The target is a 2'-5' RNA ligase from Candidatus Shapirobacteria, possibly a single domain of the protein.

Target sequence: MSKQYFVGIGLEEKDDRLFSLVKRQFNAKGNLSSPAHISLTPPFEFFDEKELIERLKNWASKENGFEVKFEKVGRFIQPKYGTVFMYPEKAEIIKKLQNSLINNLKEIEQIGEFVPHLTLAQRVDLDKVDKIKNEIEMMGLKLNLKVNKIVLYKKEKNWEKFEEFFLL

Starting nanobody (VHH), numbered sequentially along the chain: QVQLVESGGGLVQPGGRLRLSCAASGFLDDILIMQWYRQSPGTERELVAAIFTDDGSTDYGDSVKGRFTISRDNAKTTVYLEMNSLKPEDTATYYCSAKSLSFTYWGRGTQVTVSS

All structures here are computed, and whether a mutation strengthens, weakens or maintains binding is likewise predicted rather than measured.

## Round 1

L101T, in CDR3 of the starting nanobody, reduces predicted binding. Leu101 lies against the target's Phe76, Phe85 and His117, whereas the threonine variant cannot be placed reliably on the target. Threonine is shorter and more polar, and probably covers this aromatic patch less well. The starting sequence remains the working design.

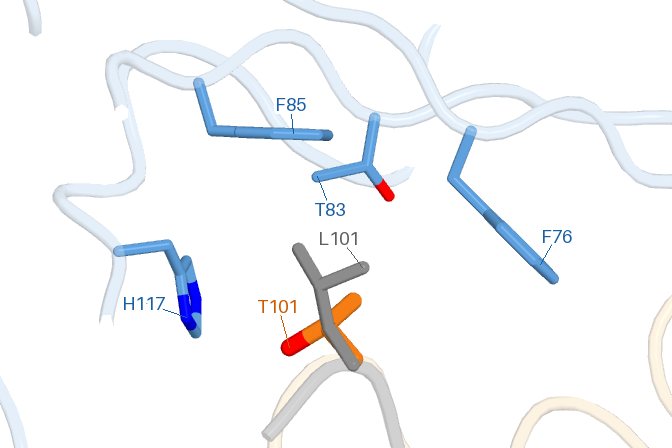
L101T overlaid on the earlier design's pose near target Phe76, Thr83, Phe85 and His117, with the old side chain in gray, the new one in orange and target residues in blue. These views use one predicted model apiece and draw its polar contacts as dashes; the text counts only contacts that most of the models share.

## Round 2

With D54N+D55Y in CDR2, computed binding goes down. Asp54 touches the target's Gln78, Lys80 and Tyr81 and hydrogen-bonds to the backbone of the latter two, while Asp55 rests against target Pro79 and Lys80. The variant has no dependable binding mode. Removing negative charge beside a lysine or adding a bulky ring could be responsible, but the effects cannot be separated. Both aspartates stay.

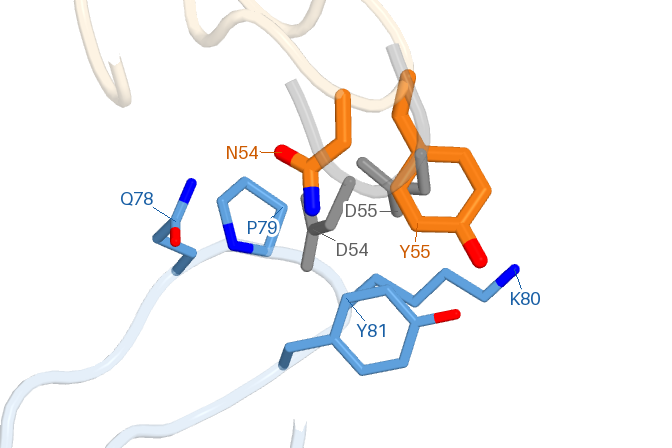
D54N+D55Y beside target Gln78, Pro79, Lys80 and Tyr81.

## Round 3

The CDR1 mutation L32F comes out behind in the prediction. Leu32 contacts the target's Phe76 and Gln78, and its backbone forms a hydrogen bond with Gln78. With phenylalanine, the arrangement of the complex is uncertain. A rigid ring may fit poorly where the main chain approaches the target so closely, and leucine is retained.

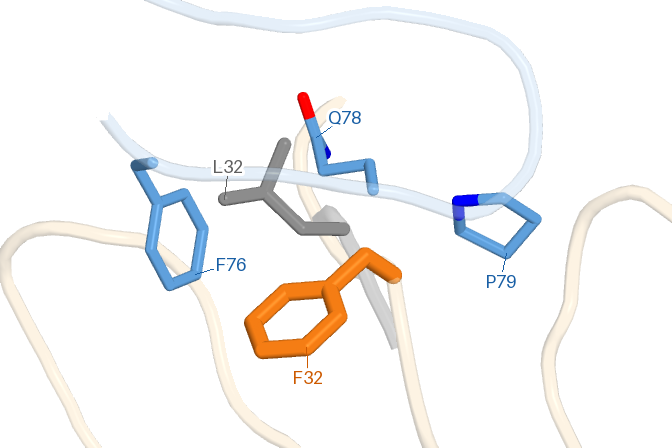
L32F with target Phe76, Gln78 and Pro79.

## Round 4

Predicted affinity is lower for F52I, in CDR2, and the mutation is dropped. The ring of Phe52 meets the target's Gln78 and Pro79, but no reliable placement emerges with isoleucine. Aromatic faces pair well with proline rings, an interaction that a smaller, branched side chain probably cannot reproduce.

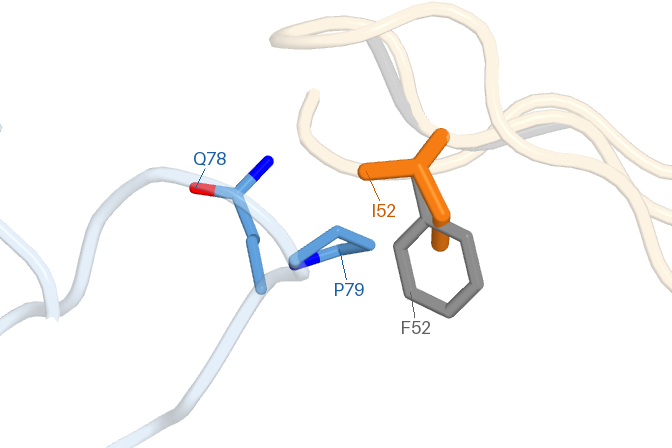
L-shaped

## Round 5

L32Y is predicted to be damaging. The contacts of Leu32 with target Phe76 and Gln78 again give way to a poorly defined complex. Tyrosine's hydroxyl offers no apparent rescue relative to phenylalanine, which suggests that the ring itself is the difficulty. The working design is unaltered.

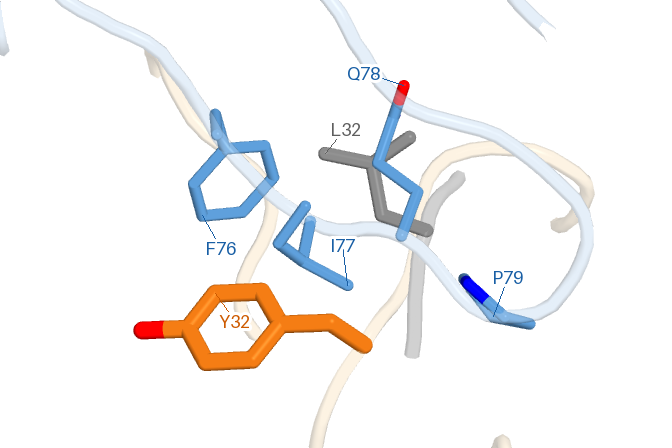
L32Y next to target Phe76, Ile77, Gln78 and Pro79.

## Round 6

F103E, in CDR3, lowers computed binding and is set aside. Phe103 sits among the target's Ser39, Leu40, Thr41, Pro42, Ile111 and Phe114, and the glutamate variant lacks a convincing position on the target. In this largely nonpolar site, a carboxylate would probably shed water without finding a compensating charge, while also giving up the ring's broad contact surface.

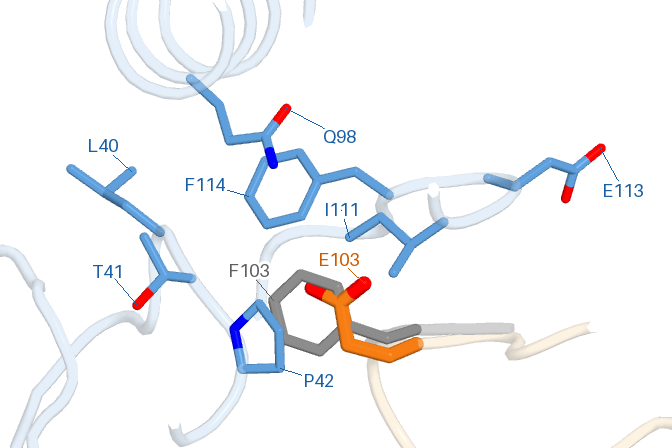
F103E superimposed on the earlier design's pose, with target Leu40, Thr41, Pro42, Ile111 and Phe114 among the residues drawn.

## Round 7

With Y105F in CDR3, predicted binding is improved. The binder's ring lies against target Pro42 both before and after, so the contacts do not explain the gain. One possibility is that the tyrosine hydroxyl, which makes no hydrogen bond to the target, is a liability in nonpolar surroundings. Y105F enters the working design.

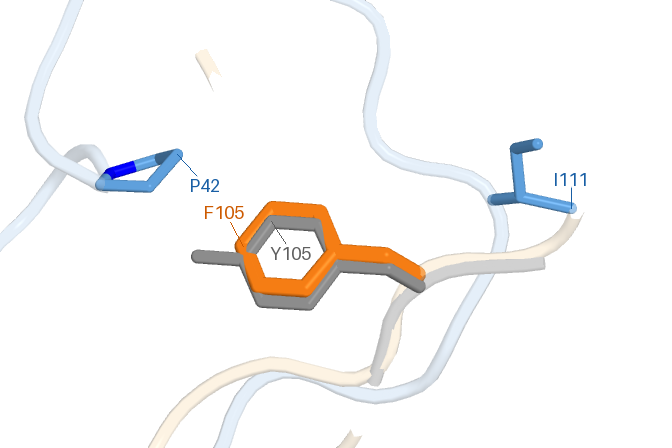
Y105F beside target Pro42 and Ile111.

## Round 8

F105L comes out far behind in the prediction. Phe105 rests on the target's Pro42, whereas the leucine variant does not settle into a trustworthy complex. Leucine is also hydrophobic, so the site appears to need the reach or flat face that tyrosine and phenylalanine share. Phe105 is kept.

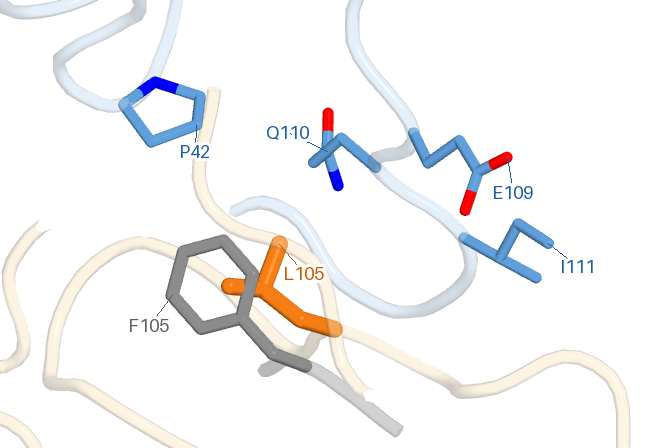
L105 site

## Round 9

Computed binding falls sharply with F52L+S57T in CDR2. In the working design, Phe52 and Ser57 both touch target Pro79, and the double mutant cannot be positioned with confidence. Loss of the ring would be consistent with F52I, although the extra methyl group of Thr57 may also contribute. Neither mutation is carried forward.

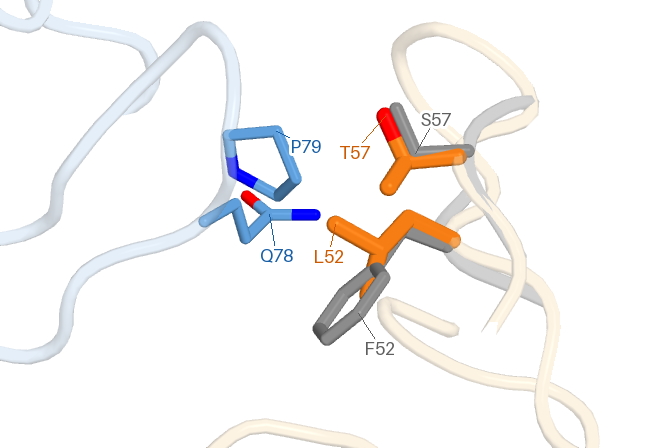
F52L+S57T laid over the earlier design's pose near target Gln78 and Pro79.

## Round 10

F52W is predicted to be advantageous. Phe52 contacts only Pro79 of the target at this stage, while Trp52 keeps that contact and also reaches Phe76 and Gln78. The larger indole presumably covers more of this surface, in keeping with the poorer predictions for variants with aliphatic residues here. The working design now carries F52W+Y105F.

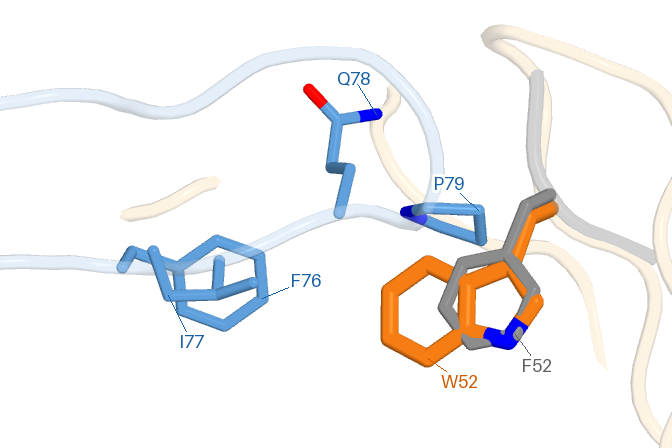
F52W with target Phe76, Ile77, Gln78 and Pro79.

## Round 11

Predicted affinity is higher with I33R+S102A, in CDR1 and CDR3 respectively. Binder position 33 has no persistent target contact as either isoleucine or arginine. Ser102 touches target Phe114 and hydrogen-bonds to His117 and the backbone of Val115; Ala102 keeps only the main-chain hydrogen bonding with Val115. Meanwhile, the binder's Lys99 gains contact with target Phe76, and Leu101 with target Thr83.

A small resettling of CDR3 may outweigh the lost serine interactions, but neither mutation can be credited individually. Both join the working design.

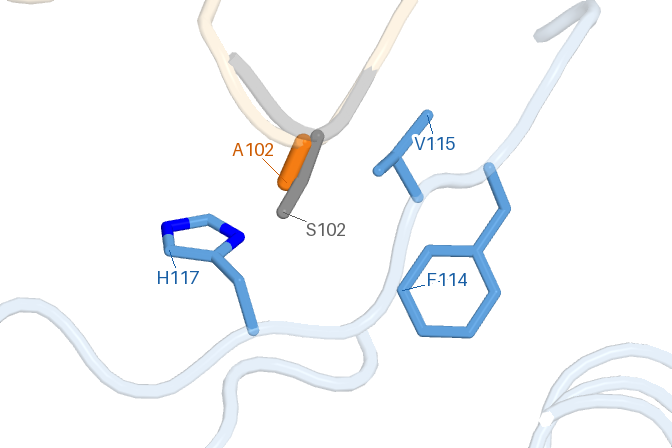
S102A near target Phe114, Val115 and His117.

## Round 12

L101F reduces predicted binding and is not adopted. Phe101 touches the same target residues as Leu101: Phe76, Thr83, Phe85 and His117. Elsewhere, the binder loses the backbone hydrogen bond from Leu32 to target Gln78, along with the contacts of Ser57 with target Pro79 and Lys99 with target Phe76. The ring may be too bulky for an already filled site, displacing the neighboring loops.

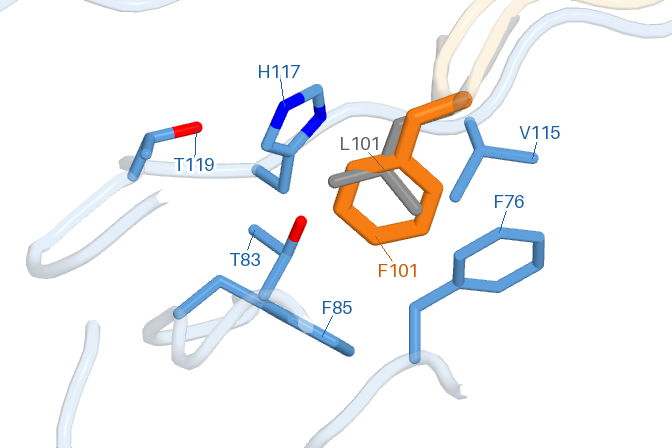
L101F among target Phe76, Thr83, Phe85, Val115, His117 and Thr119.

## Round 13

L32K leaves predicted binding essentially unchanged. Lys32 still touches target Phe76 and Gln78, plausibly through its flexible hydrocarbon stem, which may fit where rings do not. The backbone hydrogen bond to Gln78 disappears, as do the target contacts of the binder's Ser57 and Lys99. The same losses accompany L101F, so they are unlikely to explain that result on their own. The working design keeps Leu32.

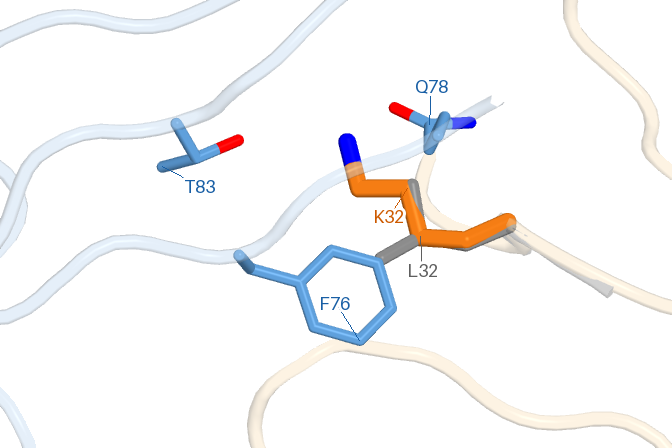
L32K alongside target Phe76, Gln78 and Thr83.

## Round 14

The CDR3 pair L101G+F105M is predicted to be highly damaging and is discarded. Leu101 fills the target patch formed by Phe76, Thr83, Phe85 and His117, and Phe105 now meets target Ile111 as well as Pro42. No credible binding mode remains after mutation. Glycine removes a hydrophobic side chain and methionine replaces a ring, so earlier rounds make either a plausible cause.

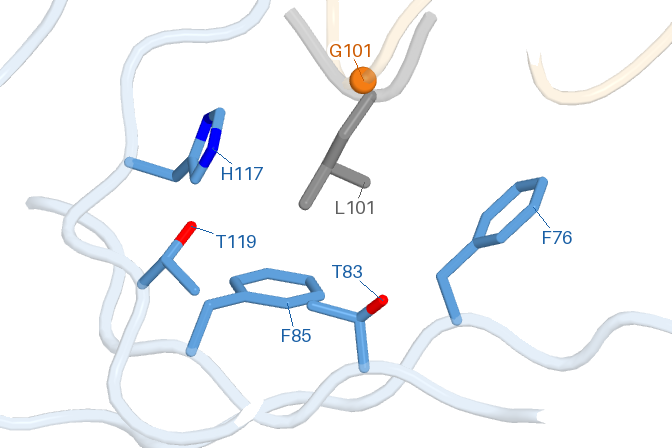
L101G overlaid on the earlier design's pose beside target Phe76, Thr83, Phe85, His117 and Thr119.

## Round 15

Predicted affinity is much lower with D54L. Asp54 contacts target Gln78, Lys80 and Tyr81 and hydrogen-bonds to the Lys80 and Tyr81 backbone, whereas Leu54 only touches Tyr81. The binder also loses the Leu32 hydrogen bond to target Gln78 and the Asp55 contact with target Pro79. Leucine's side chain cannot accept hydrogen bonds, which suggests that the carboxylate anchors CDR2 to this target loop. Asp54 stays.

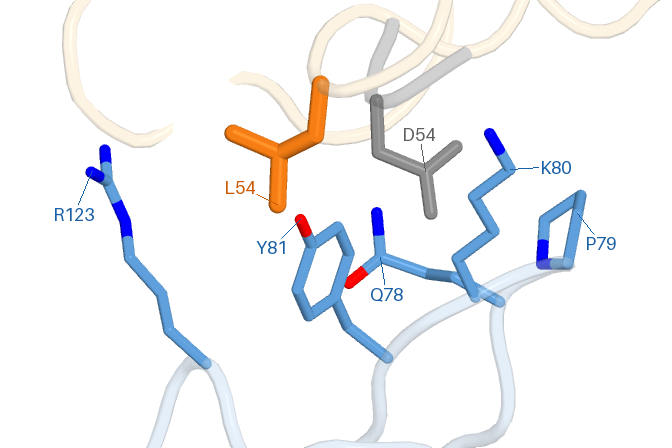
D54L with target Gln78, Pro79, Lys80, Tyr81 and Arg123.

## Round 16

Computed binding drops steeply with A102F. Ala102 engages target Val115 through main-chain hydrogen bonding, and the phenylalanine variant yields no well-defined complex. With the backbones this close, there is probably room for serine or alanine but not for a ring. Alanine is retained.

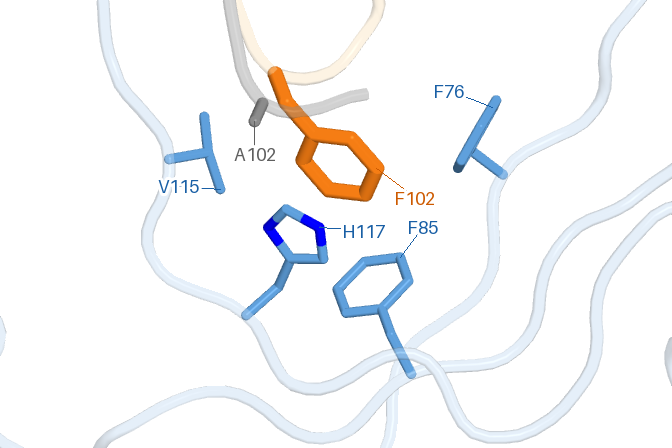
A102F near target Phe76, Phe85, Val115 and His117.

## Round 17

D55S is predicted to be tolerated, with no clear gain or loss. Asp55 lies against target Pro79, while Ser55 only grazes Pro79 and Lys80. The charge at this binder position therefore seems dispensable, and its removal is unlikely to account alone for the D54N+D55Y result. The working design continues with Asp55.

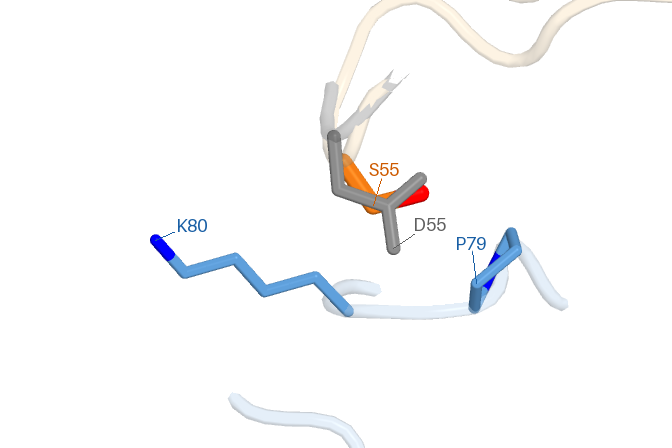
D55S beside target Pro79 and Lys80.

## Round 18

L32H+F103E comes out well behind in the prediction. Leu32 contacts target Phe76 and Gln78, and Phe103 contacts target Ser39 through Pro42 and Phe114; the variant's placement is unresolved. F103E alone reduces predicted binding in an earlier background, and histidine puts another ring at position 32, so both may contribute. Neither is kept.

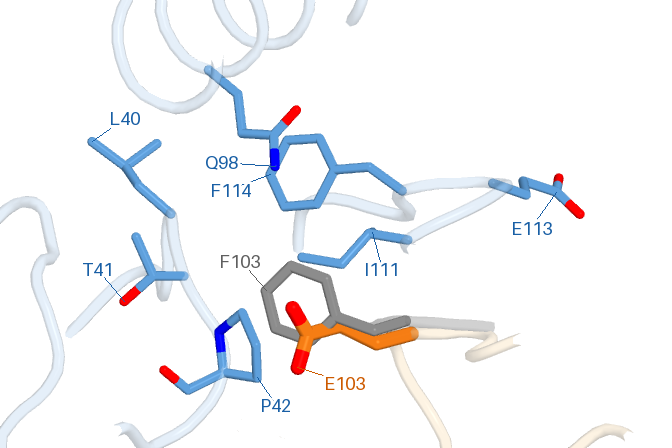
F103E superimposed on the earlier design's pose near target Leu40, Thr41, Pro42, Ile111 and Phe114.

## Final design

The best design overall carries I33R+F52W+S102A+Y105F. Its predicted binding is greatly improved over the start, and the modelled interface is of moderate confidence.

Final sequence: QVQLVESGGGLVQPGGRLRLSCAASGFLDDILRMQWYRQSPGTERELVAAIWTDDGSTDYGDSVKGRFTISRDNAKTTVYLEMNSLKPEDTATYYCSAKSLAFTFWGRGTQVTVSS

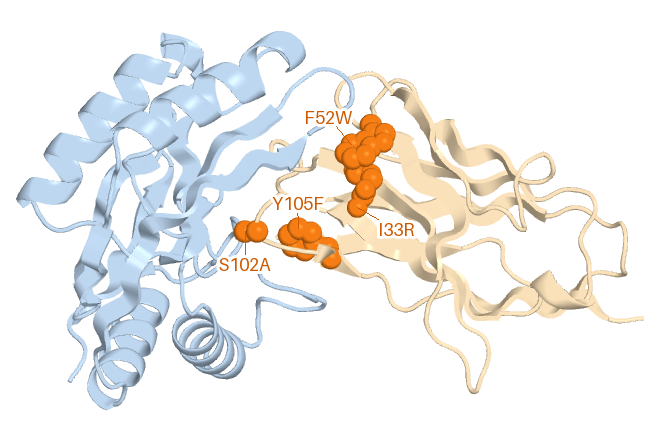
The whole final complex, with the target in pale blue, the binder in pale orange and side chains that differ from the start as orange spheres.

## What the predictions favor

In CDR3, the predictions favor a mid-sized hydrophobic residue at binder position 101, against target Phe76, Thr83, Phe85 and His117, where leucine does better than threonine or phenylalanine. They favor a small residue at 102, where the backbone pairs with target Val115, and phenylalanine at 103 and 105, around target Pro42. Arg33 and Ala102 are supported as improvements only as a pair.

Across target Phe76 to Tyr81, the preference is for a large aromatic residue at binder position 52, with tryptophan the best tested, and for aspartate at 54 to hydrogen-bond with the target backbone. Position 32 accepts leucine or lysine, and 55 accepts aspartate or serine. The binder's Gln1, Phe27, Thr104 and Trp106 also contact the target in the model but are untested.

The predictions argue against rings at binder positions 32, 101 and 102, aliphatic replacements for the rings at 52 and 105, a negative charge at 103, and a nonpolar side chain at 54.